# Nanobody variants against PatD

The target was PatD, a heterocyst frequency control protein from Cyanobacteriota; the sequence used may represent one domain of it. The site was a mostly helical surface mixing hydrophobic, polar and charged side chains.

Target sequence: MLSKSHQQELLGWLELLKSLNLLLCADTNNFTLIQNKWYQIQDYLQIKIMTLNSDELDISQQSLFQSWQTETYRYIRLLKTDFLFYQSAKQITTKESRFLVIQQRLNEAINLTDNYLLAVLD

Starting nanobody (VHH): QLQLVESGGGLVQAGGSLRLSCTASGSTDMMGWFRQGPGKEREFVAVIDVVLESTYYVDSVKGRFTISRDNAKNTLYLQMNSLKSEDTAVYYCAAEPEWVIIDLWYWGKGTRVTVSS

A model of the two together, with the target as the first chain:
Amino acid sequence: MLSKSHQQELLGWLELLKSLNLLLCADTNNFTLIQNKWYQIQDYLQIKIMTLNSDELDISQQSLFQSWQTETYRYIRLLKTDFLFYQSAKQITTKESRFLVIQQRLNEAINLTDNYLLAVLD
Amino acid sequence: QLQLVESGGGLVQAGGSLRLSCTASGSTDMMGWFRQGPGKEREFVAVIDVVLESTYYVDSVKGRFTISRDNAKNTLYLQMNSLKSEDTAVYYCAAEPEWVIIDLWYWGKGTRVTVSS
């Protein structure tokens, strides 16, 4: 059973990820807004997500939480690399391709959190 | 402040090999190589994610260049094989320290690689 505090942090996390997804899919891409949201996501991960512990959970729930936490960290590290590749691209077709990779990776990170919440909220 | 010191540049014949080194003064989460050729913008070459232990390359160097790291020495390497004239550039080491909120890269001063035909 997930504590109310953990649930609030997970829902806040999911909101941040979905907010970035909306900015990436917008009719006009404001890269300043995208970068600011991306910085908020990295900060939230470090301060709010990676500081959560599973000591209150039963043993089966601890394994699910730790797996989710580890995989979420991994996905955000991969996104950091995806942004680096995107920002370094000079050709328009390369830049467009790498933007799609960012979008795909972000959707996978969103799905990871959605699936974890479905598994622990009952 | 993170300090990065590159070495290993030089003059080499096309088809030859060269190994670049970069020593960091402190802990890093990501390290990489960038290059700037004559009359070109600086471009990405290769990066290693120290935390994930994974590597990424620009397509033009895949299969020819290998990035690696000696964790004990905080030293990044770039093994460059089958060098071509288009690889002529100043090569820059770049790194991010341990996780930071802002994507800030620290840069070395660069080491020159010249590939002659």

All structures and binding changes described here were computed, not measured. Numbering is sequential along each chain and follows no antibody scheme.

## 1. I102P

The I102P variant was predicted to bind far more tightly than the starting design. The start could not be placed reliably on PatD, whereas the variant docked with Pro102 against the target's Tyr39. Proline restricts the backbone and sits well against aromatic rings, either of which may have helped. The substitution was carried forward.

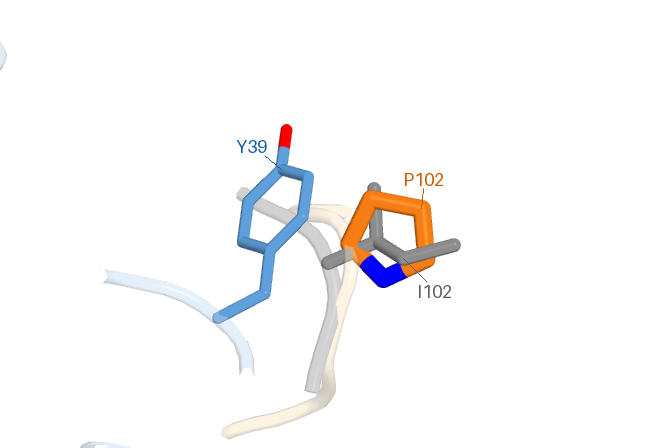
I102P beside target Tyr39, with the old side chain in gray, the new one in orange and the target in blue. In every panel, a dashed line is a polar contact in that particular model; the description keeps to bonds found in a majority of the models.

## 2. W99G and P102T

Introducing W99G and P102T increased predicted affinity over the best design so far. Trp99 had hydrogen-bonded to the target's Gln42 and covered a patch including Leu45, Tyr73 and Ile76; Gly99 only grazed target Gln46. Thr102 lay against the target's Gln42 and Asp43 instead of Tyr39. Elsewhere, binder Phe34 reached target Leu84, binder Val51 reached target Tyr73, and binder Asp29 exchanged its salt bridge with target Arg77 for a backbone hydrogen bond.

Removing the bulky tryptophan may have let the loop settle differently, though neither substitution was tested alone. Both were kept.

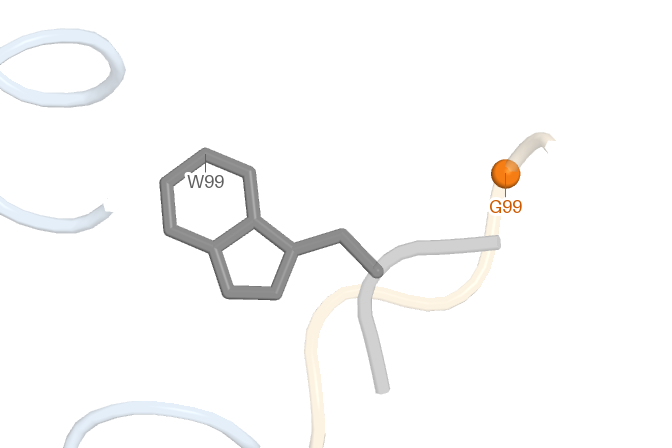
W99G, with the old binder laid onto the new pose and no target residue close enough to draw.

## 3. E53R

After E53R, the binder was expected to roughly match the best design so far in affinity. Neither glutamate nor arginine made lasting contact with PatD, probably explaining why reversing the charge mattered so little. The variant was not adopted.

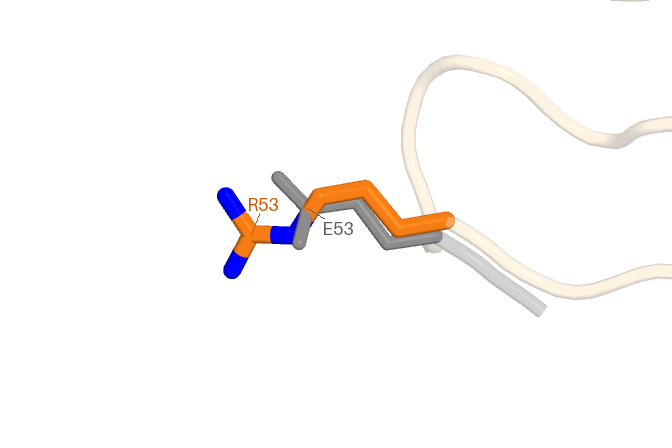
E53R, with no target residue close enough to draw.

## 4. V100I

V100I gave essentially no change in predicted binding. Both side chains only brushed the target's Gln46, so the added carbon apparently had little to grip. Binder Asp103 gained a backbone hydrogen bond to target Gln42 without evident benefit, and Val100 stayed.

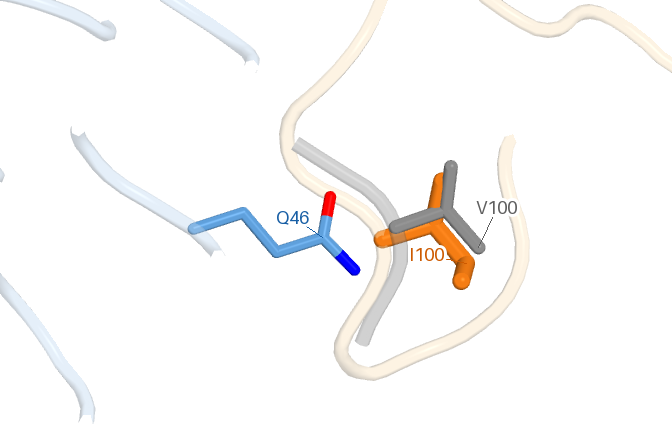
V100I beside target Gln46.

## 5. V47E and Y56S

The variant with V47E and Y56S was predicted to bind far less tightly than the best design so far. Val47 had rested on the target's Leu84, and Tyr56 on its Thr81 and Phe85. Glu47 instead hydrogen-bonded to Thr81, which Ser56 hardly reached. Target Arg77 gained a salt bridge with binder Glu96 but lost its hydrogen bond with binder Asp29. The new polar contacts apparently could not replace the hydrophobic packing, and the pair was dropped.

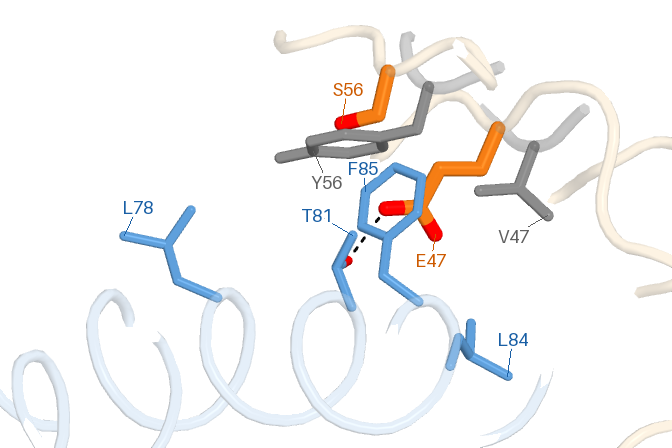
V47E and Y56S with target Leu78, Thr81, Leu84 and Phe85.

## 6. D49K and I101L

Introducing D49K and I101L sharply decreased predicted affinity and left no reliable pose. Asp49 had formed a salt bridge with the target's Arg77, which lysine would tend to repel. Ile101 had nestled among the target's Gln42, Leu45, Gln46 and Tyr73, with backbone hydrogen bonds to Gln46 and Lys80, and leucine's different branching may have fitted poorly. Either substitution could have been responsible; neither was kept.

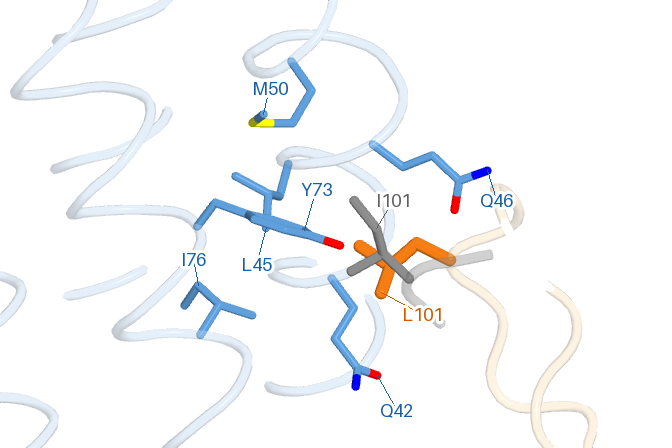
I101L laid onto the earlier design's pose, with target Gln42, Leu45, Gln46, Met50, Tyr73 and Ile76.

## 7. V51D and L52Y

After V51D and L52Y, the binder showed a large computed loss in affinity and could no longer be placed with confidence. Val51 had leaned on the target's Tyr73 and Arg77, and Leu52 on its Arg74, Arg77 and Leu78. Arginine's hydrocarbon stem offers a surface for aliphatic side chains, and a charge or a large ring may have disrupted that fit. The pair was discarded.

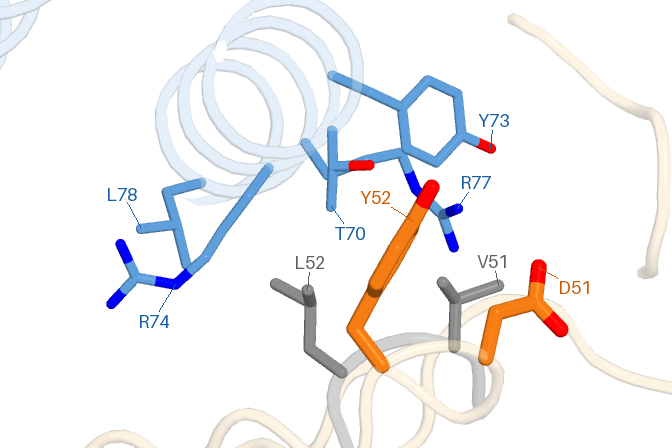
V51D and L52Y with target Thr70, Tyr73, Arg74, Arg77 and Leu78.

## 8. E53R and T102I

E53R with T102I made a better predicted binder than the best design so far. Ile102 kept threonine's contacts with the target's Gln42 and Asp43 and added Tyr39, while binder Gly99 gained a backbone hydrogen bond to target Gln46. Arg53 still had no steady partner and had been neutral alone, so the gain probably came from isoleucine's larger nonpolar surface. Both substitutions were carried forward.

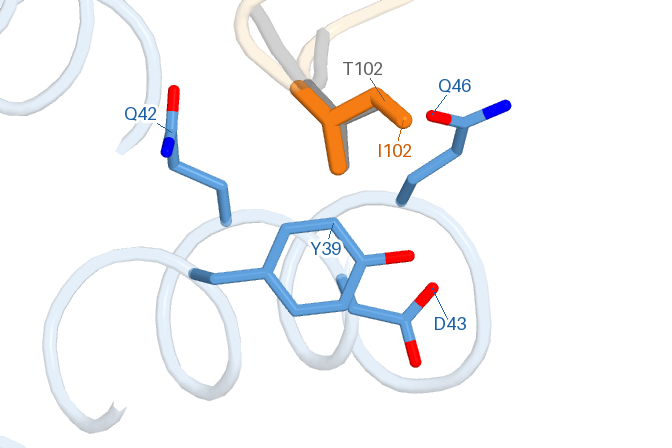
T102I with target Tyr39, Gln42, Asp43 and Gln46.

## 9. L52M and G99S

The variant with L52M and G99S was expected to bind far less tightly than the new best design, and its pose was uncertain. Flexible methionine may have fitted the target's Arg74, Arg77 and Leu78 less snugly than leucine. Alternatively, serine may have disfavored the backbone shape that let Gly99 bond to target Gln46. Neither was retained.

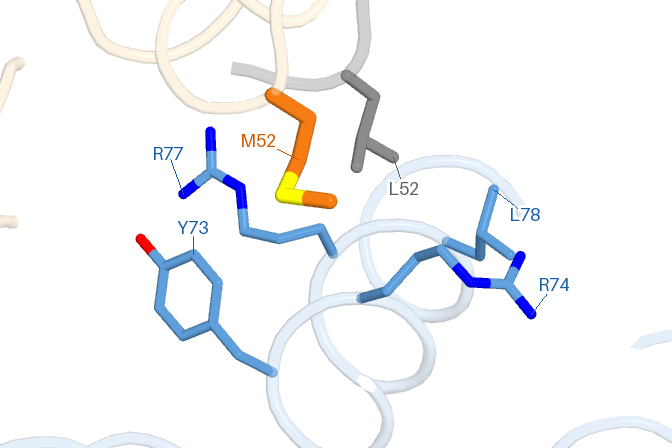
L52M with target Tyr73, Arg74, Arg77 and Leu78.

## 10. V100S and I101T

Introducing V100S and I101T greatly decreased modelled affinity. Position 100 remained peripheral, skimming target Lys80 instead of Gln46. Thr101 touched only Gln46, losing isoleucine's other packing and its backbone hydrogen bonds. Binder Gly99 also lost its hydrogen bond, and Ile102 left the target's Gln42 and Asp43. The more polar loop seemed to have loosened, outweighing contacts gained elsewhere, and the variant was set aside.

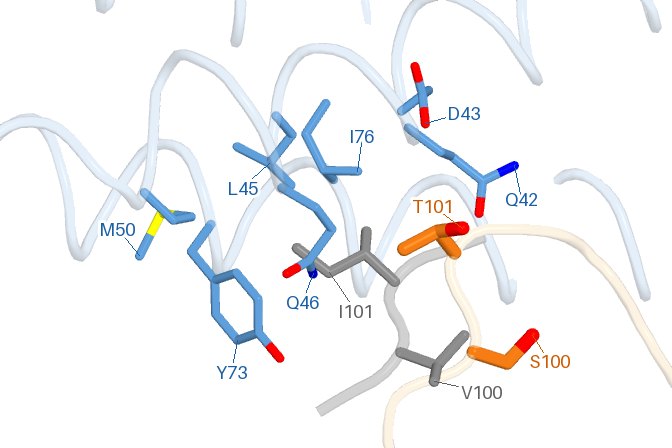
V100S and I101T with target residues including Gln42, Leu45, Gln46 and Tyr73.

## 11. V100S and I102G

After V100S and I102G, predicted affinity fell far below that of the best design so far. Ser100 had no lasting contact, and Gly102 traded packing against the target's Tyr39, Gln42 and Asp43 for a backbone hydrogen bond to its Lys80. In the binder, Ile101 lost its backbone hydrogen bonds and Asp103 its salt bridge to that lysine, suggesting a rearranged loop. The pair was not kept.

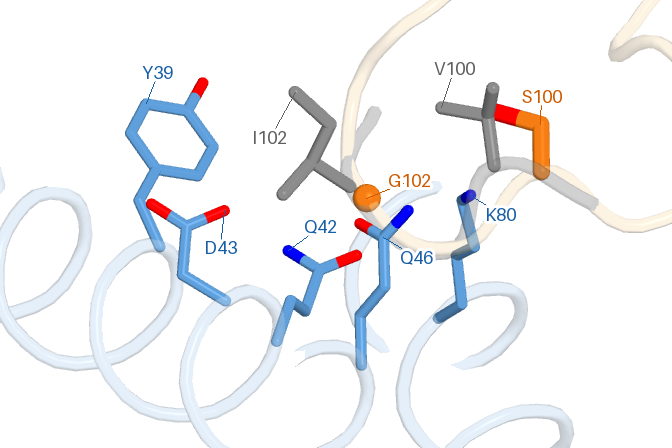
V100S and I102G with target Tyr39, Gln42, Asp43, Gln46 and Lys80.

## 12. Y56F and I102L

Y56F with I102L made a far worse predicted binder. Phe56 preserved tyrosine's contacts with the target's Thr81 and Phe85, while Leu102 held target Gln42 and Asp43 but lost Tyr39. The backbone hydrogen bonds of binder Asp29 and Gly99 also disappeared. This suggested a shape requirement at position 102, although the missing hydroxyl at 56 could not be excluded. Both were dropped.

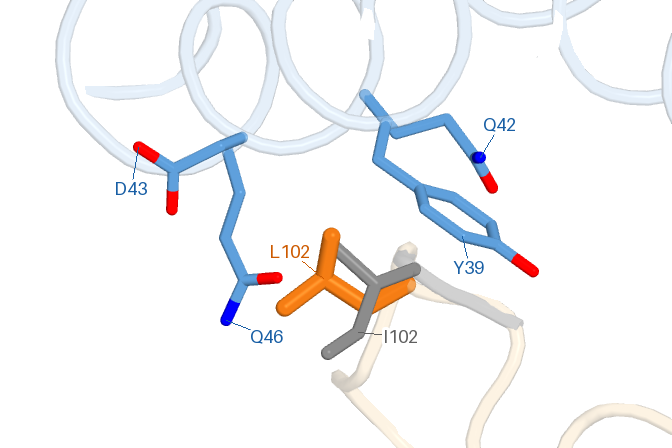
I102L with target Tyr39, Gln42, Asp43 and Gln46.

## 13. I101W

The I101W variant was predicted to bind far less tightly than the best design so far. Tryptophan extended to the target's Ile76 and Arg77, but the backbone hydrogen bonds to Gln46 and Lys80 vanished, and neither it nor binder Ile102 touched target Gln42. The large ring probably displaced the backbone, costing more than its wider reach returned. Ile101 stayed.

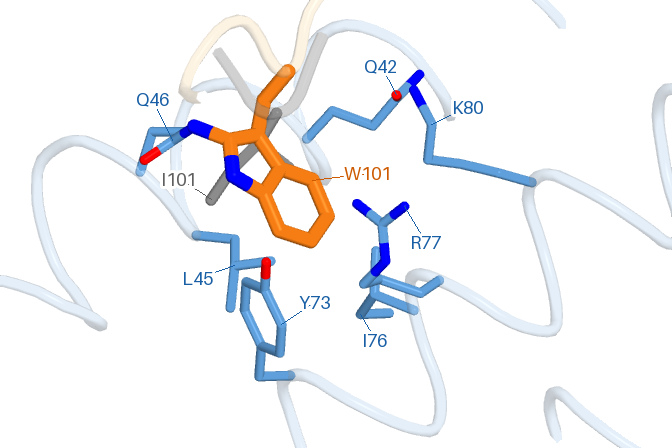
I101W with target Gln42, Leu45, Gln46, Tyr73, Ile76, Arg77 and Lys80.

## 14. L52Y

Introducing L52Y alone greatly decreased predicted affinity and left no dependable pose. Tyrosine probably could not reproduce leucine's fit among the target's Arg74, Arg77 and Leu78. This substitution was enough to account for variant 7, leaving the effect of V51D unknown. Leu52 stayed.

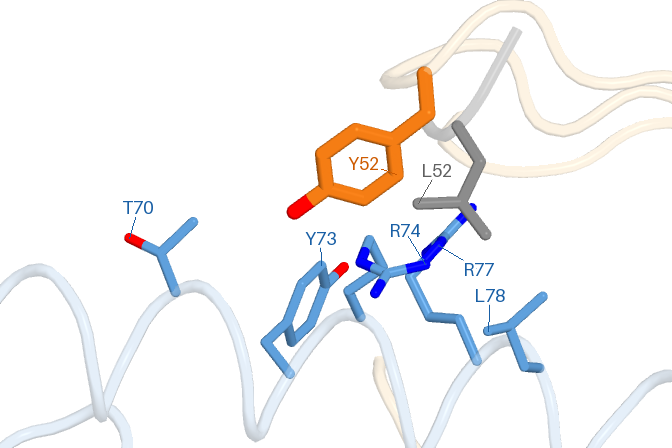
L52Y with target Thr70, Tyr73, Arg74, Arg77 and Leu78.

## 15. I101P and I102G

After I101P and I102G, the binder showed a large computed loss in affinity, with no trustworthy placement. The isoleucines had together covered the target's Tyr39, Gln42, Asp43, Leu45, Gln46 and Tyr73. Proline lacks a backbone NH and glycine a side chain, so both hydrogen bonding and packing may have suffered. The pair was discarded.

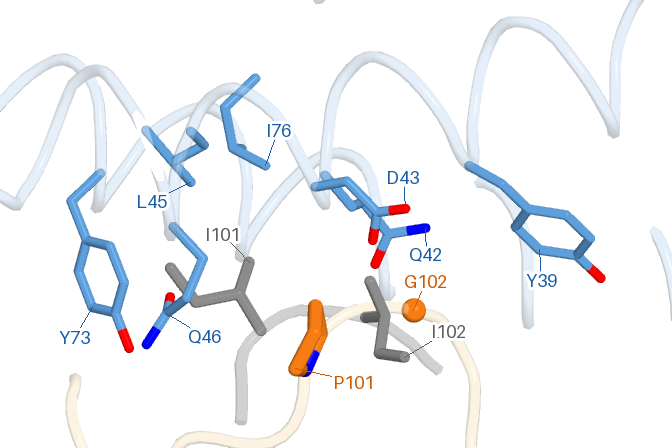
I101P and I102G with target residues including Tyr39, Gln42, Leu45, Gln46 and Tyr73.

## 16. I101T and I102T

I101T with I102T made a far worse predicted binder, again without a reliable pose. Threonine branches like isoleucine but is smaller and polar, so branching alone seemed insufficient to hold the target's Leu45, Tyr73 and Tyr39. Neither substitution was kept.

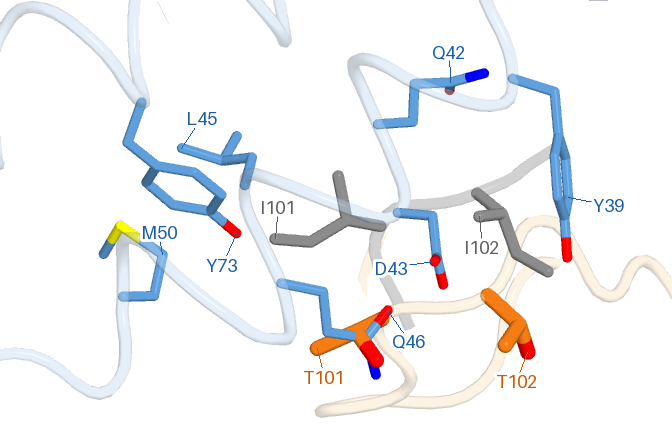
I101T and I102T laid onto the earlier design's pose, with target residues including Tyr39, Gln42, Leu45, Gln46 and Tyr73.

## The best design and what PatD favors

Variant 8 was the best overall, with far stronger predicted binding than the start and a confidently modelled interface.

Final sequence: QLQLVESGGGLVQAGGSLRLSCTASGSTDMMGWFRQGPGKEREFVAVIDVVLRSTYYVDSVKGRFTISRDNAKNTLYLQMNSLKSEDTAVYYCAAEPEGVIIDLWYWGKGTRVTVSS

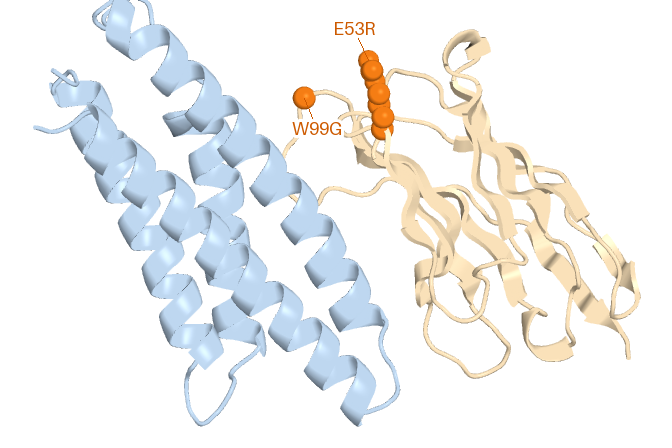
The final complex, with PatD in pale blue, the binder in pale orange and the substitutions E53R and W99G as orange spheres.

Position 102 had returned to isoleucine, leaving only E53R and W99G as net changes. Since E53R was neutral when tested alone, W99G was the likelier source of the gain.

The predictions favored a binder loop with glycine at 99 and isoleucine at 101 and 102, combining close nonpolar packing with backbone hydrogen bonds to the target's Gln46 and Lys80. They also favored leucine at binder position 52, beside Val51, and a hydrophobic face of Phe34, Phe44, Val47 and Tyr56 over the target's Leu84 and Phe85. Acidic binder residues met basic target ones: Asp49 with Arg77, Glu96 and Asp103 with Lys80, Glu43 with Lys90, and Asp59 with Arg98.

Binder positions 53 and 100 tolerated arginine and isoleucine, respectively. The predictions most clearly disfavored large aromatic residues at 52 and 101. Paired substitutions also argued against small or polar residues at 101 and 102, polar replacements at 47 and 56, and a positive charge at 49.